Target, a CoA-binding protein from Actinomycetota: MSTIPLASAATEFLAQERLAVVGVSRDPRQPANLIYRRLRETGHRVFAVNPAATEVEGDPCYASVRALPEAVDGAVVVTPADVSAAVVEDCAAASVPRVWLHRGLGPGSLSAEAVDVAHEHGIDVIPGGCPNMFGATSDRPHRVMRRVLQLAGKVPRCVEGCEGGRSREA

Starting minibinder, 65 residues: RSRRERRRLFADIERMFSLEFELFLERNGVSEAERDRFYGIMRDFRRDGDLRAFMRALADFLARN

The site on the target includes a helical stretch from R140 to A152, nearby K154, the loop around L105, and the region from R29 to L34. The binder meets it with helices 1 and 3. All structures here are computed, and each change in binding is a model's prediction for that variant's interface, with nothing measured. Every design adds mutations, always in the binder, to the incumbent, the leading design at that point.

## Design 1

How do R27Q + M55E change the starting binder?

Predicted affinity rises, and this design becomes the incumbent. In helix 3, E55 keeps methionine's contacts with target V144, R147 and V148 and adds a salt bridge to R147. Position 27 gives up marginal contacts, and binder L62 loses a backbone hydrogen bond with target K154. The new charge pair is the likeliest source of the gain, though the mutations are not separated.

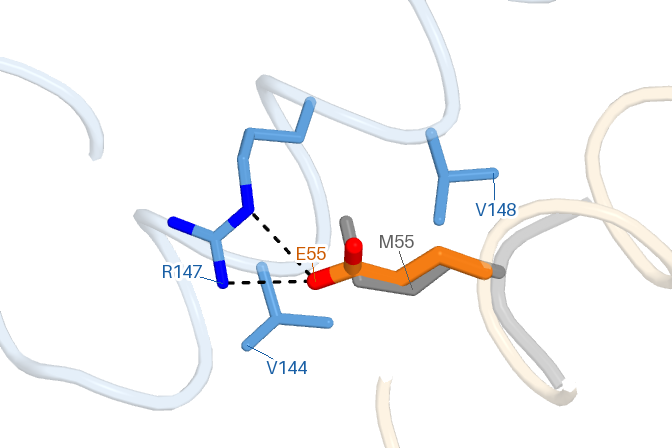
M55E beside target V144, R147 and V148, with the old side chain gray, the new one orange and target residues blue, as in all close-ups. These views use one predicted model apiece and draw its polar contacts as dashes; the discussion ignores those that don't recur across predictions.

## Design 2

What follows from D12S + Q27A + E55L?

The predicted effect is strongly negative, and the model cannot place the binder reliably. D12 and Q27 contribute little in the incumbent, so suspicion falls on leucine, which cannot pair with target R147. Yet the starting binder docks with an uncharged methionine here, so charge may be only part of the story.

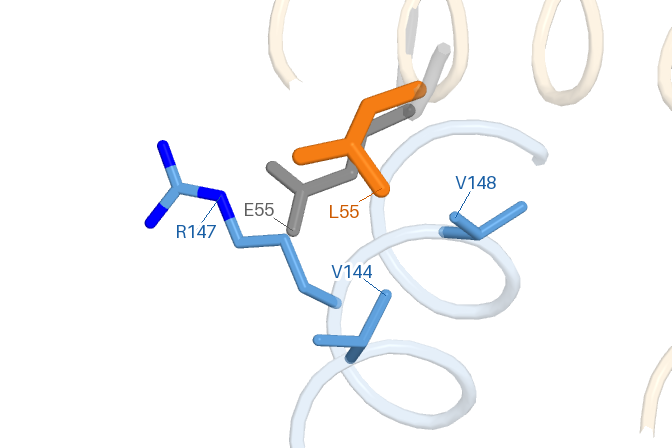
E55L with target V144, R147 and V148.

## Design 3

How does the binder fare with E20M + L62K?

It is expected to be a much weaker binder, with no dependable docking. In the incumbent, E20 lies against target L105 and M145, and L62 also meets L105. Losing a carboxylate on one side of that leucine or adding a charge on the other could be responsible.

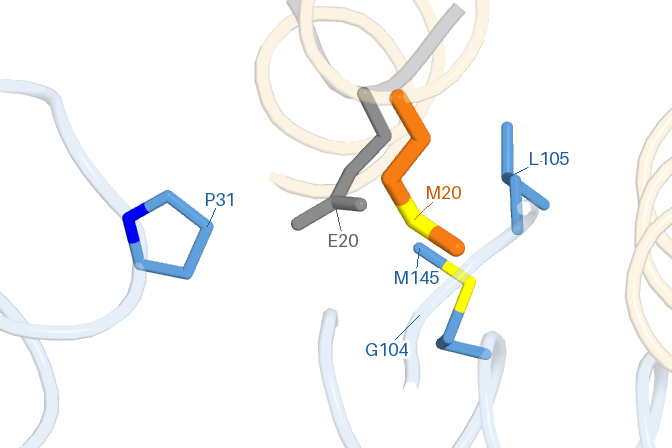
E20M laid onto the earlier pose, with target P31, G104, L105 and M145.

## Design 4

What do F17S + E55Y do?

Predicted affinity falls steeply, and the binder's placement becomes uncertain. Serine is too small to replace the F17 ring against target L105, V144 and M145, while tyrosine cannot form the salt bridge to target R147. Either loss could matter.

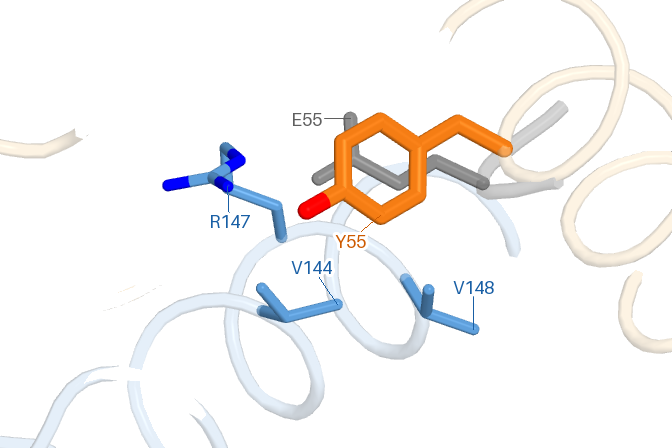
E55Y laid onto the earlier pose, with target V144, R147 and V148.

## Design 5

Do L58M + A63F make a difference?

The pair is predicted to be harmless but no real help, so the incumbent stays. M58 meets target V148 as leucine does, and F63 rests on target A152, which alanine only grazes. Binder L62 regains its hydrogen bond with target K154, while F17 loses target V144. These shifts may cancel out.

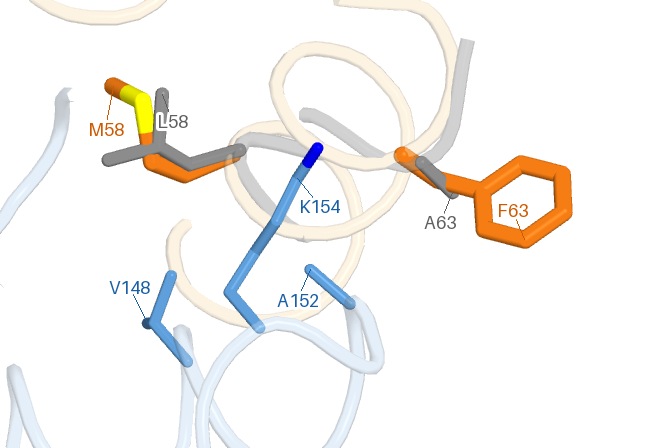
A63F and L58M with target V148, A152 and K154.

## Design 6

Where do R1E + I13W lead?

This design is predicted to bind far more weakly. Position 1 stays clear of the target. W13 reaches target V144 as well as P141, but binder F17 loses target L105 and V144, and M16 loses target M145. The bulky ring seems to gain contact by displacing its neighbors on helix 1.

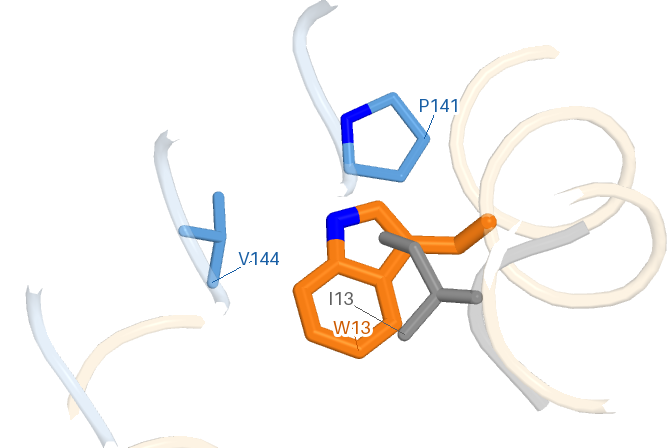
I13W with target P141 and V144.

## Design 7

What is the effect of L19I + D48L + L62V?

The result is expected to be a stronger binder and takes over as incumbent. The shorter V62 leaves target L105 and settles against A152 and K154. I19 loosens its contact with target R29, which now forms a salt bridge with binder E22. Position 48, in helix 2, stays off the interface. The repacking and the bridge may both help, but no mutation can claim sole credit.

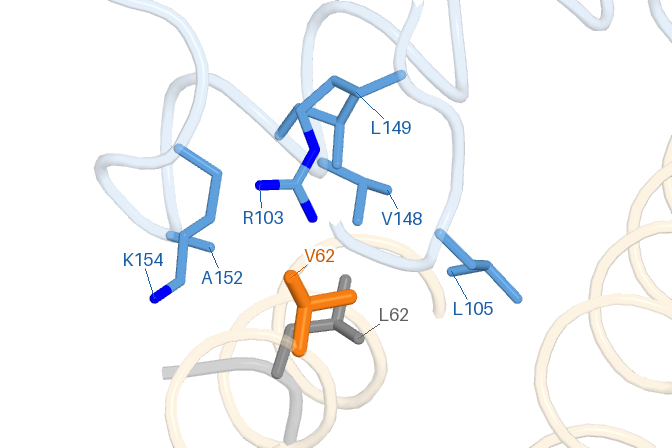
L62V with target R103, L105, V148, L149, A152 and K154.

## Design 8

What happens with F17I + E20V + E55W?

The set is predicted to be very harmful, and no trustworthy complex emerges. It removes the aromatic ring lying on target L105, V144 and M145, the E20 hydrogen bond to the target L105 backbone, and the salt bridge to target R147. The hydrophobic replacements cannot supply those polar links, though the blame cannot be divided.

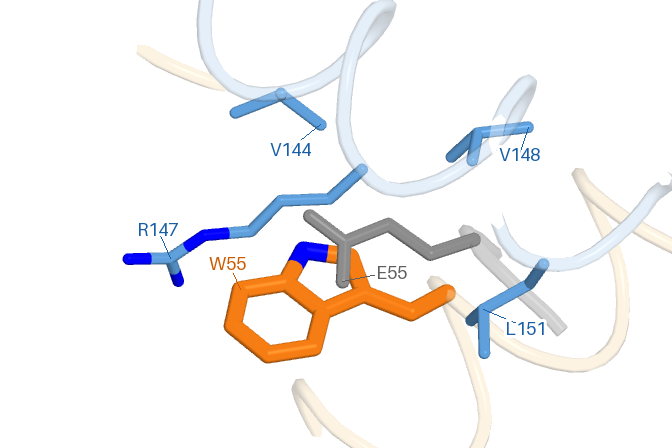
E55W with target V144, R147, V148 and L151.

## Design 9

How do E20D + L23Q + V62A compare with the incumbent?

Predicted affinity drops sharply, and the docking is again unresolved. Aspartate keeps the charge but may be too short to reach the target L105 backbone. Glutamine puts a polar group where leucine covers target P31, and alanine offers less surface to target A152 and K154.

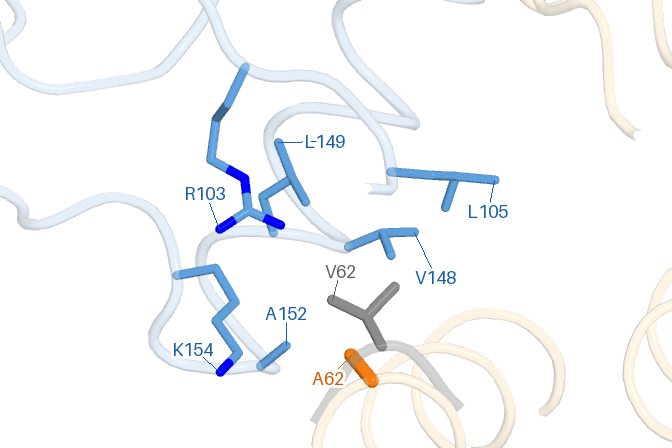
V62A laid onto the earlier pose, with target R103, L105, V148, L149, A152 and K154.

## Design 10

What does L23Y do alone?

The binder is predicted to bind more tightly, and Y23 is carried forward in a new incumbent. Tyrosine keeps the contact with target P31 and adds a hydrogen bond to the target T79 backbone. Binder I19 also gains target Q30, P31 and L34. The gain belongs to this mutation, probably because its ring covers the proline while its hydroxyl reaches a polar partner.

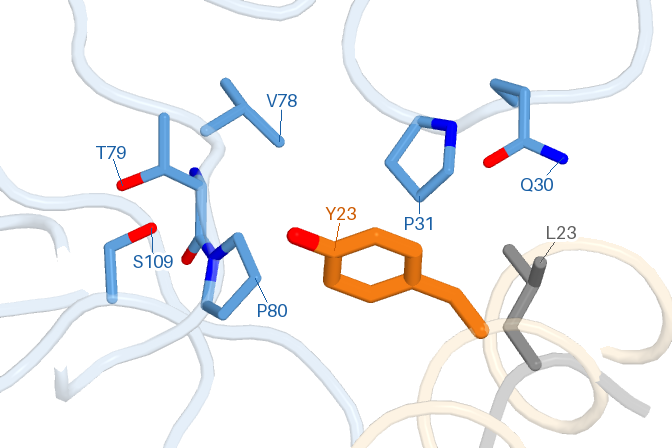
L23Y with target Q30, P31, V78, T79, P80 and S109.

## Design 11

What comes of L9A + I19Q + E20D?

The predicted effect is large and negative. A9 only brushes target R140, and Q19 abandons target R29, Q30, P31 and L34. D20 makes faint contact with target L105 and M145 and lacks the hydrogen bond that E20 now makes to target H102. Binder E22 also loses its salt bridge, and Y23 leaves target P31, suggesting a broad loosening of helix 1.

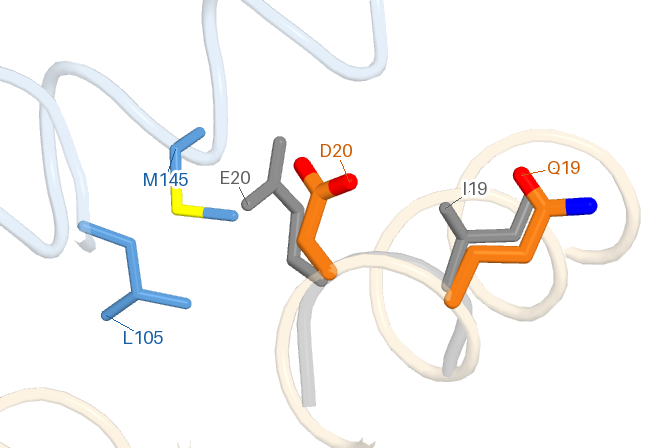
E20D and I19Q with target L105 and M145, the old binder laid onto the new pose.

## Design 12

How does A59Y affect the interface?

Predicted affinity falls. Tyrosine touches target L151 and A152, just as alanine does, but binder E55 loses packing against target R147, V62 loses target A152 while gaining L149, and F17 loses target V148. The larger side chain probably shifts helix 3 out of its close fit.

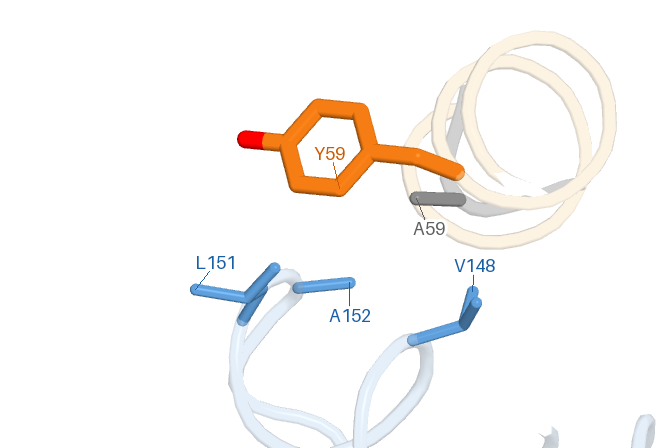
A59Y with target V148, L151 and A152.

## Design 13

What do R15E + M16V + N28E bring?

Predicted affinity is about level, and the incumbent holds. E15 forms a salt bridge with target R29, and E28 leans on target P107. V16 keeps target P141 and H142 but no longer reaches M145, and binder F21 loses target L105. A new salt bridge evidently does not guarantee a better prediction.

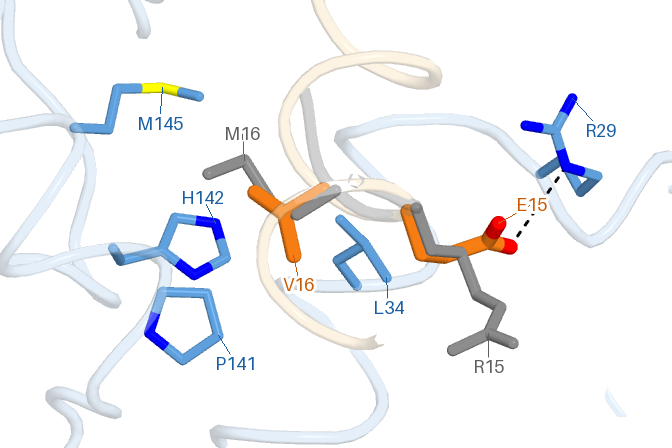
M16V and R15E with target R29, L34, P141, H142 and M145.

## Design 14

What is the result of I19G + Y23L + N28H?

A much weaker binder is expected. Glycine gives up the contacts with target R29, Q30, P31 and L34 and may destabilize the helix. L23 still meets target P31 but cannot hydrogen bond to target T79, undoing the earlier gain. H28 touches target P107, which appears to be too little compensation.

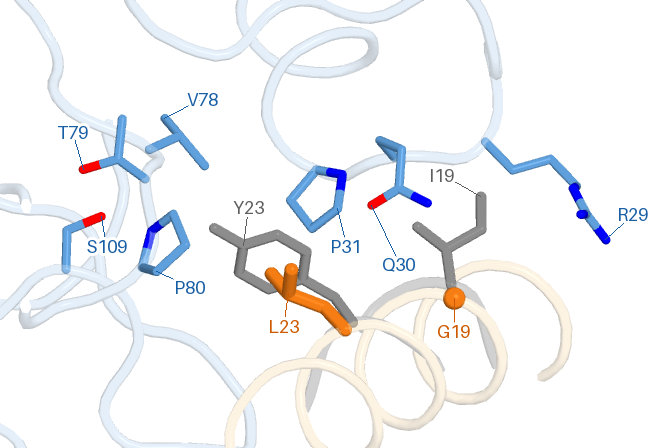
Y23L and I19G with target R29, Q30, P31, V78, T79, P80 and S109.

## Design 15

Do S2T + M16V shift the prediction?

The predicted effect is roughly neutral, and neither mutation is kept. Position 2 is away from the target. V16 again holds target P141 and H142 without M145, and binder F21 again loses target L105. Together with design 13, this suggests that methionine's extra reach is dispensable.

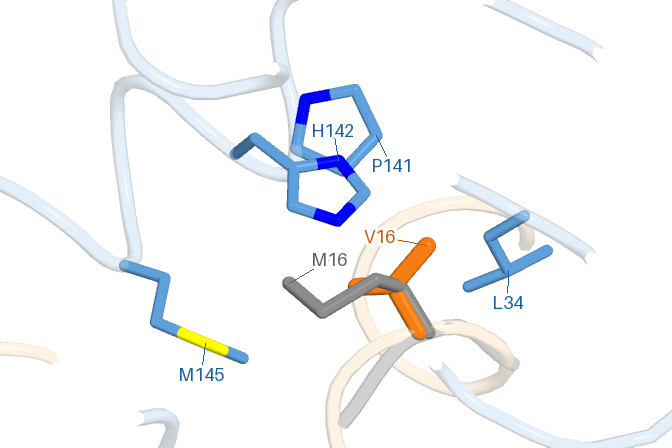
M16V with target L34, P141, H142 and M145.

## Design 16

What do A59G + V62H do to helix 3?

They are predicted to be very harmful. Without a methyl group, G59 only skims target V148, L151 and A152. H62 contacts target L105 instead of A152 and K154. Poorer nonpolar packing and glycine's low helix propensity are both plausible causes.

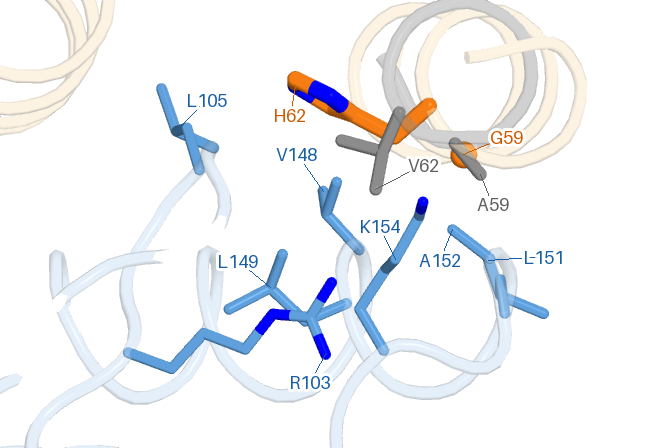
V62H and A59G with target R103, L105, V148, L149, L151, A152 and K154.

## Design 17

How do E22V + E55R play out?

The design is predicted to bind much more weakly, and it docks differently. V22 loses the salt bridge to target R29. R55 loses the one to target R147, leaves V144 and V148, and meets L151 instead. Repulsion between binder R55 and target R147 may add to the cost of removing the acids.

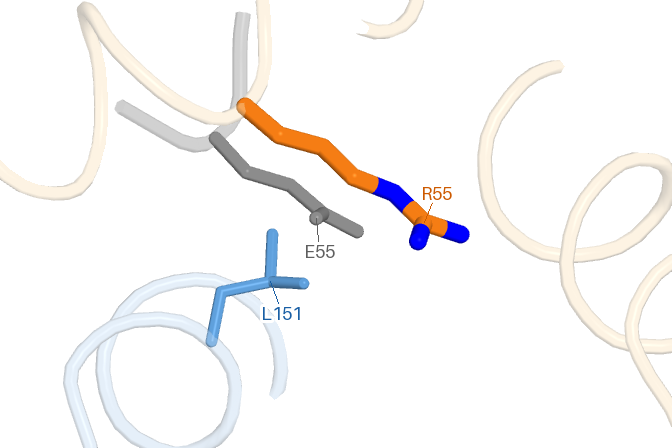
E55R with target L151, the old binder laid onto the new pose.

## Design 18

What does F54H change?

Predicted affinity falls a long way. F54, in helix 3, only grazes target V144, and H54 makes no lasting contact, so the interface contacts do not explain a drop this large. Phenylalanine may instead support the binder's own core.

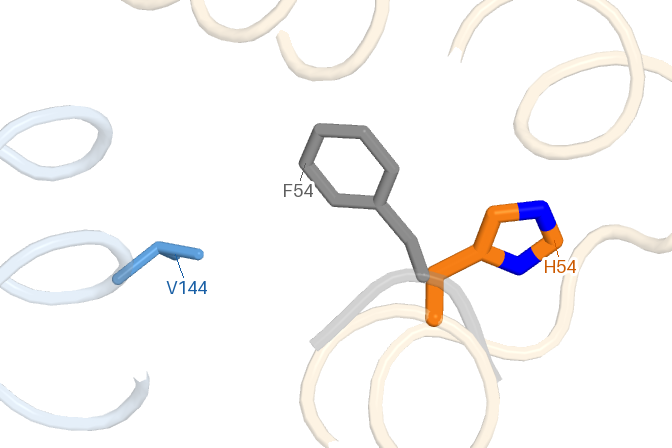
F54H with target V144.

## What the target wants

The best design overall is design 10, which carries L19I + L23Y + R27Q + D48L + M55E + L62V and is expected to be a far stronger binder than the start.

Its sequence: RSRRERRRLFADIERMFSIEFEYFLEQNGVSEAERDRFYGIMRDFRRLGDLRAFERALADFVARN

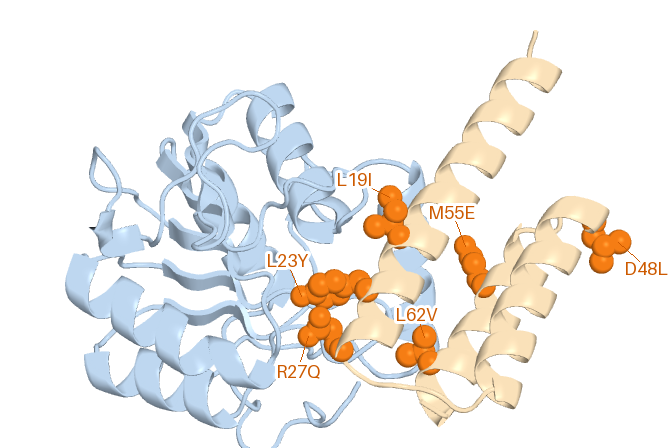
The final complex, with the target pale blue, the binder pale orange and the side chains that differ from the start as orange spheres.

The predictions favor a hydrophobic center with well-placed polar partners. On helix 1, binder I13 and F17 cover the target surface around P141, V144 and M145, and a nonpolar residue at 19 lies near target P31 and L34. Tyrosine at 23, reaching the target T79 backbone, is the only gain traced to a single mutation. Glutamate is favored at binder position 20, beside target H102 and L105, and at 22 and 55, facing target R29 and R147, although these positions change only alongside others.

On helix 3, the predictions favor alanine at 59 and valine at 62 against the target's A152 region, with phenylalanine kept at 54. Binder positions 16, 58 and 63 appear to tolerate the hydrophobic swaps tried. The changes to avoid are large rings at 13 or 59, histidine at 54, glycine at 19 or 59, polar or charged residues at 62, and shortening or replacing the interface glutamates.